# Mutating a minibinder against a Thiothrix universal stress protein

The binder covers an exposed strand edge of a universal stress protein from Thiothrix, along with the helices on either side. This surface offers backbone hydrogen-bonding groups, nonpolar patches and a rim of charged side chains.

Target sequence: MKPYQRILVPVDFTKISNTIVARANELANFYQAHLTLLNVLEDASLGNVAFGGTDKLGMSPVMRKNQTNLATEKLRKLADSLSGIATIALETTYASGKPSEAIIQFVKDNGIDLVVVGNSGKKSVLGFMGSTAEATLKGVPCDVMAVRIMD

Starting binder, 74 residues: MVEIDEDGNIYIYLPDNDEEIDLYIIFPLELAKKYEEDGAVLIFPAEQIKGLTPEQIDKAMDEAKKIVKELLKQ

Structure prediction before any mutation:
Amino acid sequence: MKPYQRILVPVDFTKISNTIVARANELANFYQAHLTLLNVLEDASLGNVAFGGTDKLGMSPVMRKNQTNLATEKLRKLADSLSGIATIALETTYASGKPSEAIIQFVKDNGIDLVVVGNSGKKSVLGFMGSTAEATLKGVPCDVMAVRIMD
Amino acid sequence: MVEIDEDGNIYIYLPDNDEEIDLYIIFPLELAKKYEEDGAVLIFPAEQIKGLTPEQIDKAMDEAKKIVKELLKQ
């Protein structure tokens, strides 16, 4: 049995995202695995100017839909650059708390057996990853593929 | 120590003190040369990565890269 069947890449659209996704896609093609690209949107205050209901605070349904559409389109653009036979799913979700908690829950809910993480734009190795990647690495109940981005 | 399974996956067992770190890479041999030239990629079993510091992870990646480089010279 091939070791990995359901691979997850959390994507934050930093300059290293293309490399991380490419490495995950190469592995997914080798194992003929299902690859999910996941973007986690934070429920930040965005100003609710579109509806005039700003006194409720938080994002309006239209603003959430627009953010989701934009993130999904960015994910599609990344996926369009990938080649191979792996099944690629694009997912966007909102975190009510830390993005890492949303990633960890997605792993549990979808039977993810490999999560791919990398540097958060720092020049050092995994030890200086962003707080989301480090928390994800320590919290997921599955194997982790670490991608080191060299200068 | 290095093992290659019937599917072409490389398992690299990094020496440390006995039984403290039984770290391995699951890594398709066909892709190993490509990754070695561009950077290091390592897959950590869930149970091991939770017990590792960032410095231990960096050391493991450096050692695994050396082992893969030697393997590919064969």
């Amino acid at each position: 049995m091939k070791p990995y069947q359901r691979i997850l890449v959390p994507v934050d659209f930093t300059k290293i995202s293309n490399t991380i996704v490419a490495r995950a896609n190469e592995l997914a093609n080798f194992y003929q695995a299902h690859l999910t690209l996941l973007n986690v949107l934070e429920d930040a205050s965005l100003g609710n100017v579109a509806f005039g209901g700003t006194d409720k605070l938080g994002m309006s349904p239209v603003m959430r839909k627009n953010q989701t559409n934009l993130a999904t389109e960015k994910l599609r653009k990344l996926a369009d650059s990938l080649s191979g036979i792996a099944t690629i799913a694009l997912e966007t979700t909102y975190a009510s708390g830390k993005p890492s908690e949303a990633i960890i829950q997605f792993v549990k809910d979808n039977g993810i057996d490999l999560v791919v993480v990398g540097n958060s734009g720092k020049k050092s190795v995994l030890g200086f990853m962003g707080s989301t990647a480090e928390a994800t690495l320590k919290g997921v109940p599955c194997d982790v593929m670490a991608v080191r981005i060299m200068d | 120590m290095v093992e290659i399974d019937e599917d072409g996956n490389i398992y690299i067992y990094l020496p440390d003190n006995d039984e403290e770190i039984d770290l391995y890479i699951i890594f398709p041999l066909e892709l190993a040369k490509k990754y070695e030239e561009d950077g290091a990629v390592l897959i950590f079993p869930a149970e091991q990565i939770k017990g590792l510091t960032p410095e231990q992870i960096d050391k493991a990646m450096d050692e695994a890269k050396k082992i893969v480089k030697e393997l590919l010279k064969q």

Initially, binder residues 40–44 pair with target residues 144–148. The binder's first helix lies against the target helix running through Arg23 and Tyr31, while its second and third helices reach target Leu137 and Arg148. All structures and mutation effects here come from computational prediction, with nothing measured. Every mutation is in the binder, and each mutant is built from and compared with the running best.

## 1. Asn9Pro/Asp58Glu

Asn9, in the second strand, hydrogen-bonds to target Tyr31. Asp58, in the third helix, touches target Val125 and has a backbone hydrogen bond with Arg148. The pair is predicted to destabilize the complex severely and is dropped. No reliable binding geometry emerges. Proline lacks both asparagine's polar side chain and a backbone NH, so it may disrupt the strand as well as the contact.

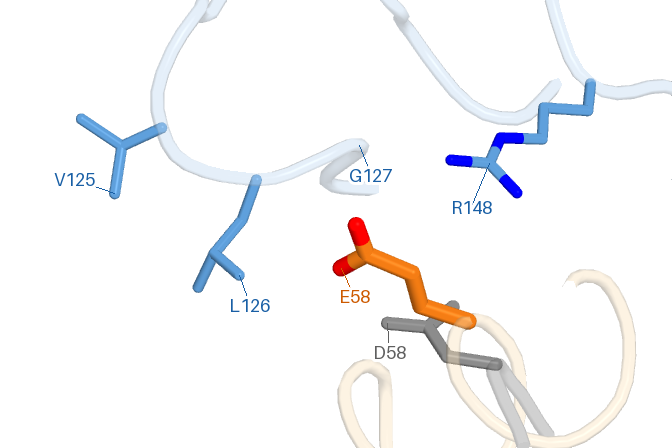
Asp58Glu near target Val125, Leu126, Gly127 and Arg148, with the old side chain gray, the new one orange and target residues blue. These views use one predicted model apiece and draw its polar contacts as dashes; the discussion ignores those that don't recur across predictions.

## 2. Ala46Tyr/Met61Tyr

Ala46, in the second helix, rests against target Cys142 and has a backbone hydrogen bond with Asp143. Met61, in the third, contacts target Leu126, Ala146 and Arg148. Predicted affinity is lower, so the starting design stays. Tyr46 adds target Val140 and Pro141, but Tyr61 trades Leu126 and Ala146 for Val125, and binder Asp58 loses its backbone bond with Arg148. A rigid ring may fit less well than flexible methionine.

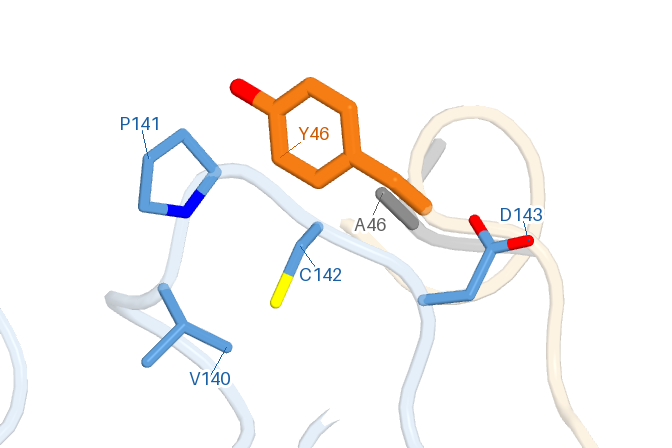
Ala46Tyr beside target Val140, Pro141, Cys142 and Asp143.

## 3. Pro28Asp/Lys34Arg

Pro28, in the third strand, nestles against target Leu27, Phe30 and Tyr31, and Lys34, in the first helix, forms a salt bridge with target Glu26. The change is computed to be unfavorable and is discarded. The binder's placement becomes uncertain. Since arginine preserves the positive charge, the likelier problem is aspartate facing a nonpolar patch.

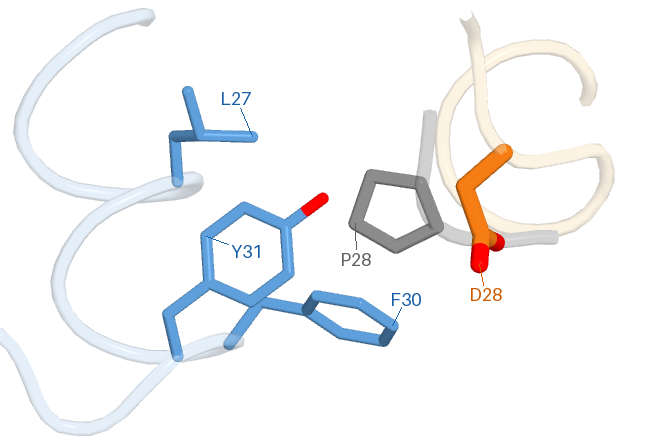
Pro28Asp with target Leu27, Phe30 and Tyr31.

## 4. Ile43Ala/Leu52Ile

Ile43, on the pairing strand, contacts target Tyr4, Leu114 and Met145. Loop residue Leu52 has a backbone hydrogen bond with target Lys138. This mutant is expected to reduce affinity and is not kept. Its pose is too uncertain to assign contacts. Alanine could leave a hydrophobic cavity, though the loop mutation may also contribute.

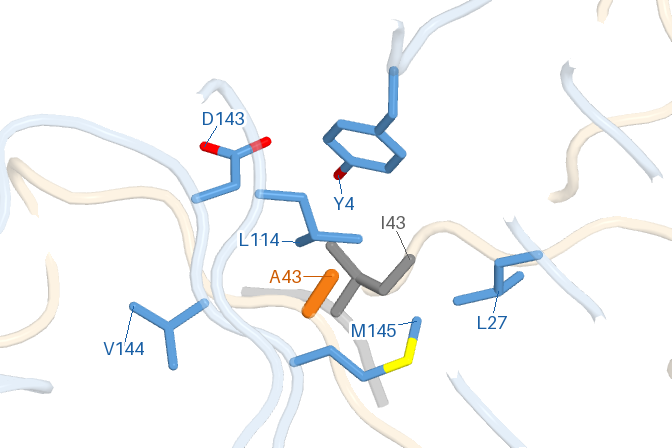
Ile43Ala among target Tyr4, Leu27, Leu114 and Met145.

## 5. Leu42Phe/Gly51Lys

Leu42 pairs backbone to backbone with target Ala146, while Gly51, in the second helix, has no persistent partner on the target. The mutations are predicted to stabilize the complex, giving a new running best. Phe42 keeps the pairing, Lys51 stays clear of the target, and binder Val41 gains contact with target Arg23. These contacts explain little. Phenylalanine might support the strand better, or lysine might steady the helix.

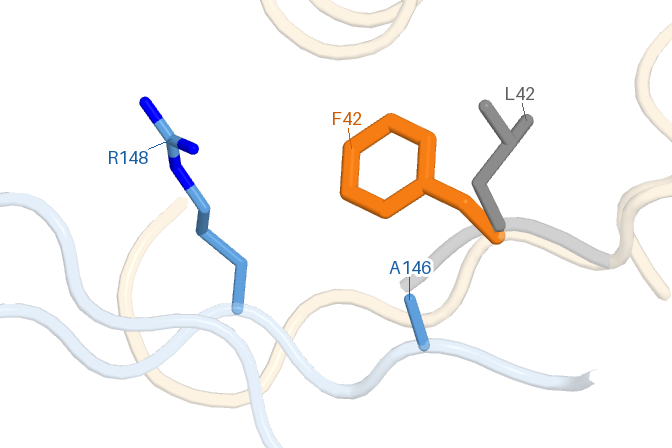
Leu42Phe near target Ala146 and Arg148.

## 6. Phe27Ile/Val41Ala

Phe27, in the third strand, makes no lasting target contact. Val41, on the pairing strand, touches target Arg23 and Met145. Predicted affinity is higher, and both mutations are carried forward. Ile27 grazes target Met145, Ala41 meets target Val147, and binder Ile57 gains contact with target Leu137. Removing valine's branch next to the backbone may let the strands settle together, although Ile27 could also be responsible.

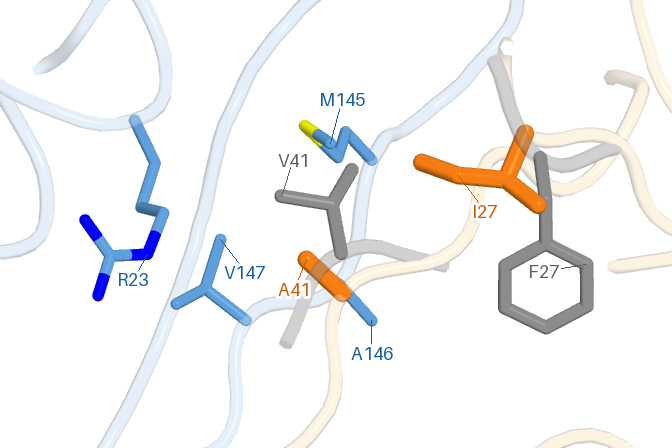
Val41Ala and Phe27Ile with target Arg23, Met145, Ala146 and Val147.

## 7. Tyr24Lys/Tyr35Asn

Tyr24, in the third strand, does not engage the target. Tyr35, in the first helix, lies against target Arg23 and Glu26 and hydrogen-bonds to the latter. The pair is expected to enhance affinity and joins the running best. Asn35 hydrogen-bonds to Arg23, binder Lys50 gains contact with target Lys138, and Lys24 remains unengaged. A compact polar group may suit this charged rim, but its effect cannot be separated from that of Lys24.

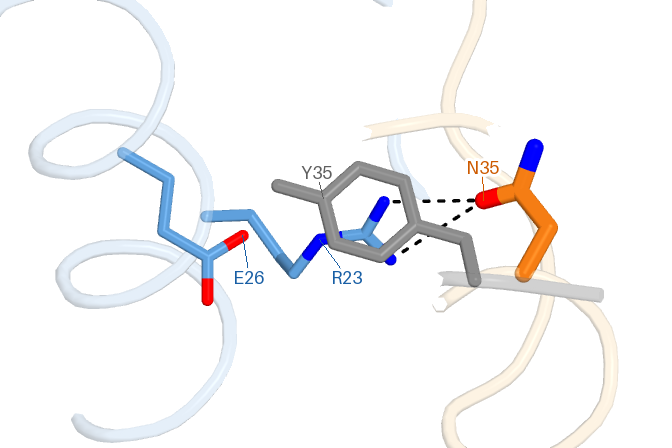
Tyr35Asn facing target Arg23 and Glu26.

## 8. Tyr11Lys/Asp22Ile

Neither Tyr11, in the second strand, nor loop residue Asp22 holds a contact with the target. Replacing them is computed to be unfavorable, and the running best stands. The new side chains form no lasting contacts either, so the interface offers no explanation. The cost may lie within the binder's own fold.

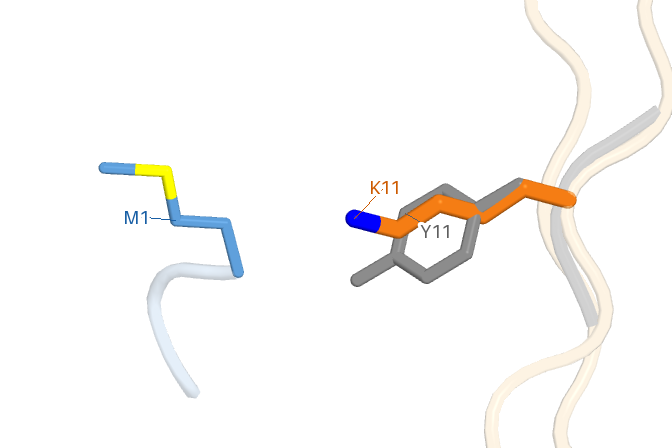
Tyr11Lys with target Met1.

## 9. Ile57Leu/Met61Lys

In the third helix, Ile57 contacts target Leu137, and Met61 lies against target Ala146 and Arg148. Predicted affinity falls, and both original residues stay. Leu57 leaves Leu137 for target Asn119 and Ala146. Lys61 keeps methionine's partners and hydrogen-bonds to Asn119, while binder Pro54 loses target Glu134. The new bond may not offset a shifted helix and a positive charge near Arg148.

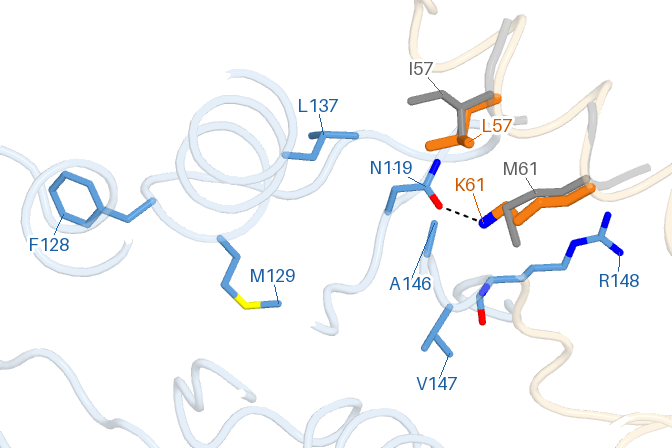
Met61Lys and Ile57Leu near target Asn119, Leu137, Ala146 and Arg148.

## 10. Phe44Gly/Lys50Tyr

Phe44 pairs with the backbone of target Val144 and covers Ala146. Lys50, in the second helix, touches target Lys138. A large destabilization of the complex is predicted, and the mutant is set aside. Gly44 retains the pairing but loses Ala146. Tyr50 adds target Leu137 as binder Ile49 loses it, and binder Ala46 rearranges its contacts. Removing the ring at 44 plausibly empties space that supported this region.

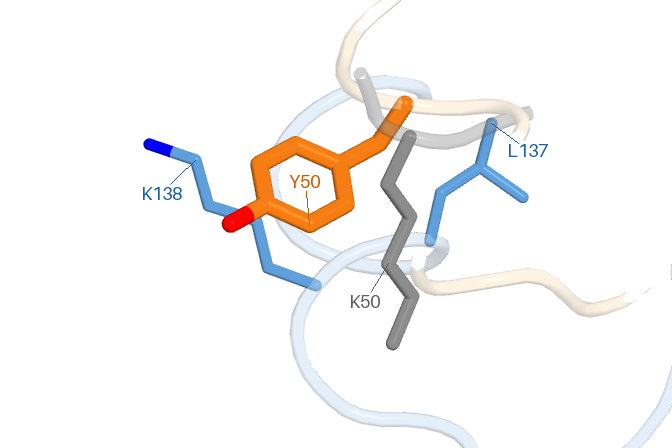
Lys50Tyr by target Leu137 and Lys138, with the old binder superimposed on the new pose.

## 11. Ala41Val/Phe42Leu

These mutations restore the starting residues on the pairing strand. Ala41 touches target Met145 and Val147, and Phe42 pairs with target Ala146. Predicted affinity is much lower, so Ala41 and Phe42 remain. Val41 exchanges Val147 for target Arg23, while Leu42 keeps the backbone bond. This suggests that at least one of these positions contributed to the earlier gains, without showing which.

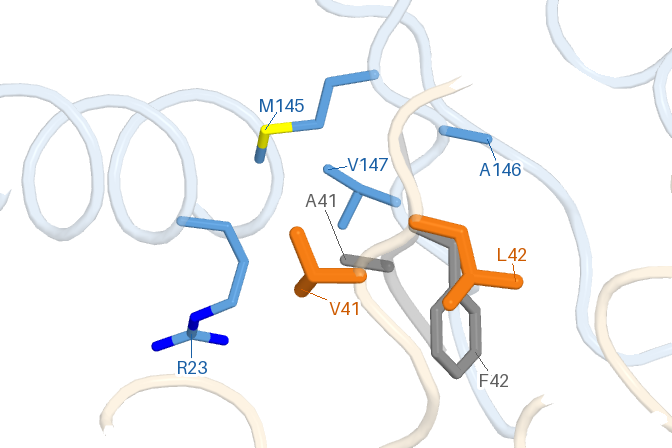
Ala41Val and Phe42Leu alongside target Arg23, Met145, Ala146 and Val147.

## 12. Ile26Leu/Leu52Ile

Ile26, in the third strand, only brushes target Tyr4, and Leu52 is similarly marginal at target Lys138. The swaps are expected to reduce affinity and are not adopted. Leu26 contacts Tyr4 more firmly and Ile52 makes a backbone hydrogen bond with Lys138, so the contacts do not account for the loss. Leu52Ile also featured in mutant 4, which casts some suspicion on it.

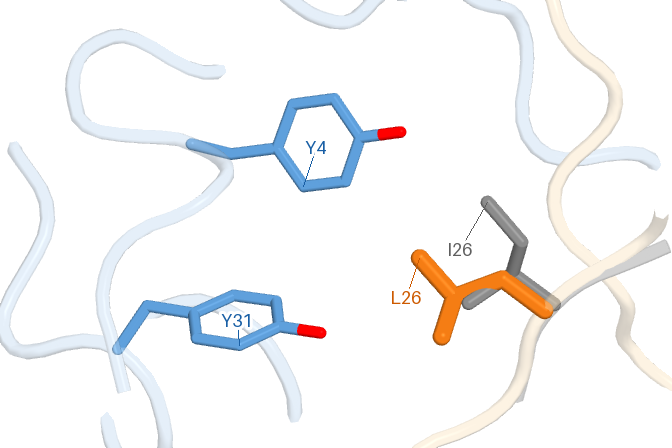
Ile26Leu near target Tyr4 and Tyr31.

## 13. Asp7Phe/Asp58Phe

Loop residue Asp7 skims target Met1 and Phe30. Asp58 has both a salt bridge and a backbone hydrogen bond with target Arg148. Predicted affinity is about the same, leaving the running best in place. Phe7 remains peripheral, while Phe58 spreads over target Asn119, Gly127, Phe128, Met129 and Arg148. The added packing may compensate for the lost polar bonds.

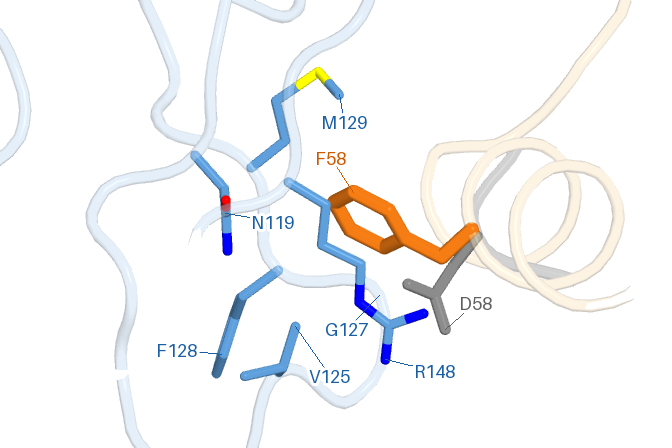
Asp58Phe among target Asn119, Gly127, Phe128, Met129 and Arg148.

## 14. Asp38Arg/Ala41His

Asp38, in the first helix, lightly touches target Arg148 and Ile149, while Ala41 contacts target Met145 and Val147. The pair is computed to be roughly neutral and is not retained. Arg38 forms a salt bridge with target Glu26 but approaches the like-charged Arg23, effects that may cancel. His41 keeps alanine's partners and adds Arg23, suggesting that shape matters more than smallness here.

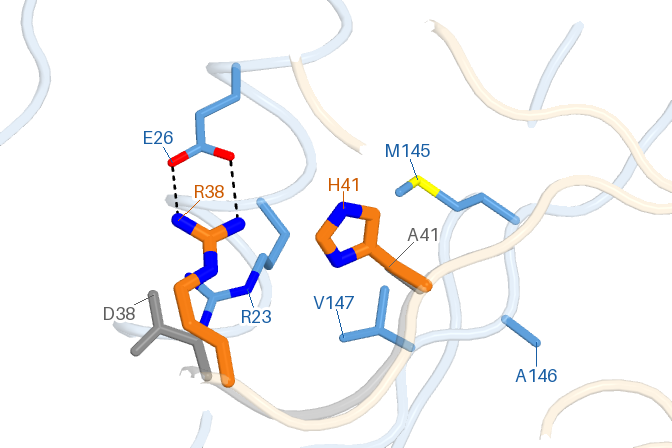
Ala41His and Asp38Arg with target Arg23, Glu26, Met145 and Val147.

## 15. Ile49Glu/Asp62Glu

Ile49, in the second helix, sits against target Leu137 and Val144. Asp62, in the third, forms a salt bridge with target Arg148. The mutant is predicted to destabilize the complex and is dropped. Both glutamates keep the old partners, but binder Ala41 loses target Val147, Lys50 loses target Lys138, and Asp58 loses its backbone bond with Arg148. Placing a carboxylate against nonpolar side chains at 49 is the more likely cost.

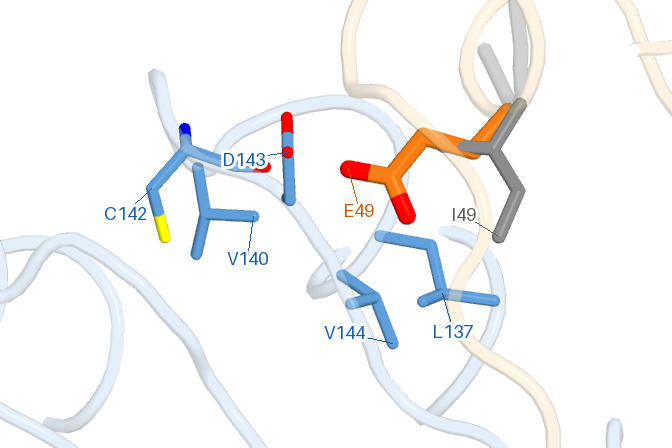
Ile49Glu near target Leu137, Val140, Cys142 and Val144.

## 16. Asn35Ile/Phe44Ile

Asn35 hydrogen-bonds to target Arg23, and Phe44 pairs with target Val144 while covering Ala146. The change is computed to be strongly unfavorable, so neither mutation is kept. Ile35 disengages from the target, and binder Lys50 loses target Lys138. Like glycine earlier, Ile44 keeps the backbone bond but misses Ala146. Phenylalanine's reach therefore seems important, though the lost Arg23 bond may share the blame.

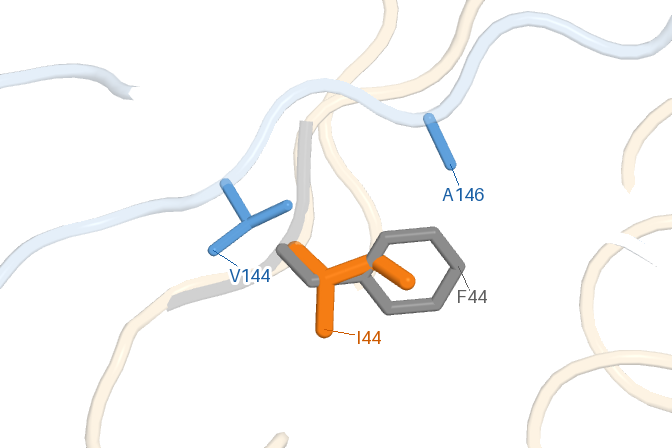
Phe44Ile beside target Val144 and Ala146.

## 17. Lys34Leu/Asp58Glu

Lys34 lies against target Glu26 in a salt bridge, and Asp58 bonds to target Arg148. Little change in affinity is expected, and the running best carries on. Leu34 still touches Glu26, without the charge pairing. Glu58 keeps a salt bridge with Arg148 and adds target Phe128, while binder Ala41 and Met61 lose Val147 and Arg148, respectively. Glutamate's apparent tolerance here points toward Asn9Pro as the problem in mutant 1, although the background differs.

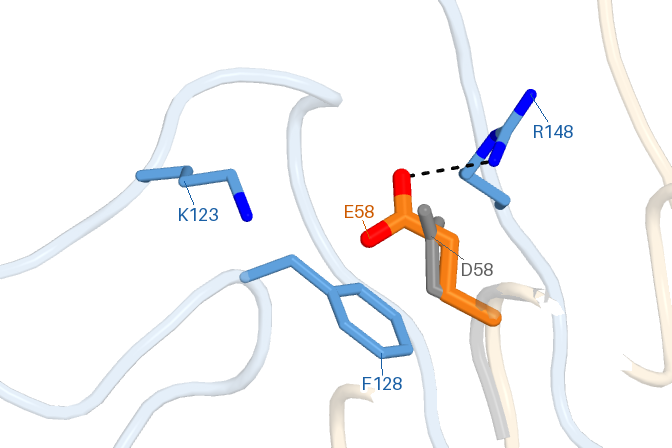
Asp58Glu with target Lys123, Phe128 and Arg148.

## 18. Ala46Met/Asp58Asn

Ala46 contacts target Cys142 and Asp143, and Asp58 has its salt bridge and backbone bond with target Arg148. Predicted affinity is essentially unchanged, and the mutations are not adopted. Met46 adds target Pro141, while Asn58 keeps only the backbone bond. The salt bridge at 58 appears dispensable, perhaps because binder Asp62 also pairs with Arg148.

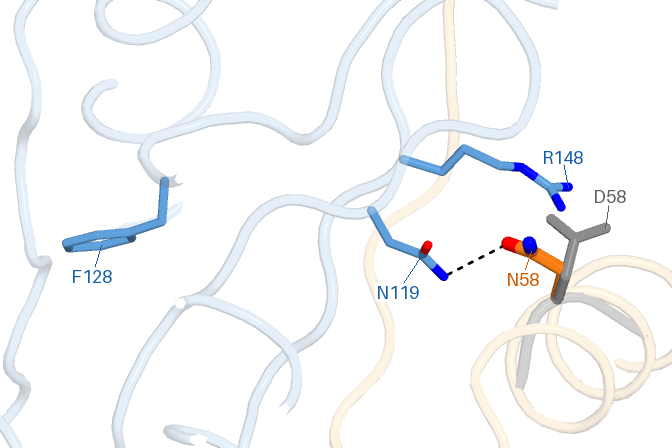
Asp58Asn near target Asn119, Phe128 and Arg148.

## The final design and what the target favors

The overall best is mutant 7, carrying Tyr24Lys/Phe27Ile/Tyr35Asn/Val41Ala/Leu42Phe/Gly51Lys. Its predicted affinity is much higher than that of the starting design, and its interface is modelled with confidence.

Final sequence: MVEIDEDGNIYIYLPDNDEEIDLKIIIPLELAKKNEEDGAAFIFPAEQIKKLTPEQIDKAMDEAKKIVKELLKQ

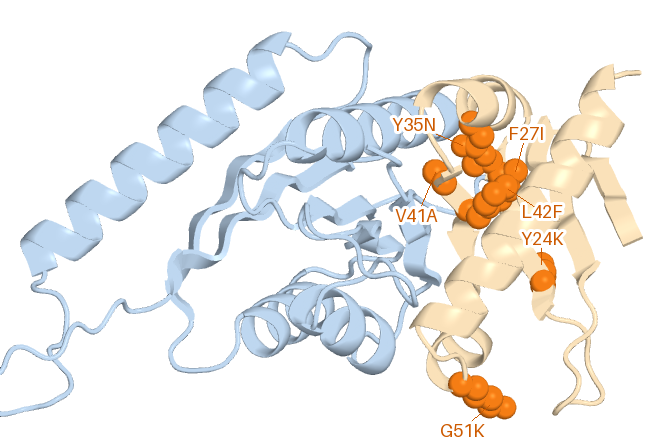
The whole final complex, with the target pale blue, the binder pale orange and side chains that differ from the start as orange spheres.

The predictions favor a binder that extends the target's sheet, with positions 40, 42 and 44 pairing to target Arg148, Ala146 and Val144. Backbone pairing alone seems insufficient. The preferred strand has Ala41 with Phe42, hydrophobic Ile43 against target Tyr4, Leu27, Leu114 and Met145, and aromatic Phe44 over Ala146.

On either side, they favor nonpolar binder residues: Pro28 at target Leu27, Phe30 and Tyr31, Ile49 and Ile57 at Leu137, and Met61 at Ala146 and Arg148. At the rim, polar binder residues fit, with Asn9 at target Tyr31, Asn35 at Arg23 and acidic residue 62 at Arg148. Binder positions 34, 38 and 58 appear more permissive.

Because mutations came in pairs, individual preferences remain inferences. The predictions argue against charge at binder positions 28, 49 and 61, proline at 9, smaller side chains at 43 and 44, isoleucine at 52, and Val41 combined with Leu42. They also caution against treating residues outside the interface as free to change, or assuming that added contacts bring higher predicted affinity.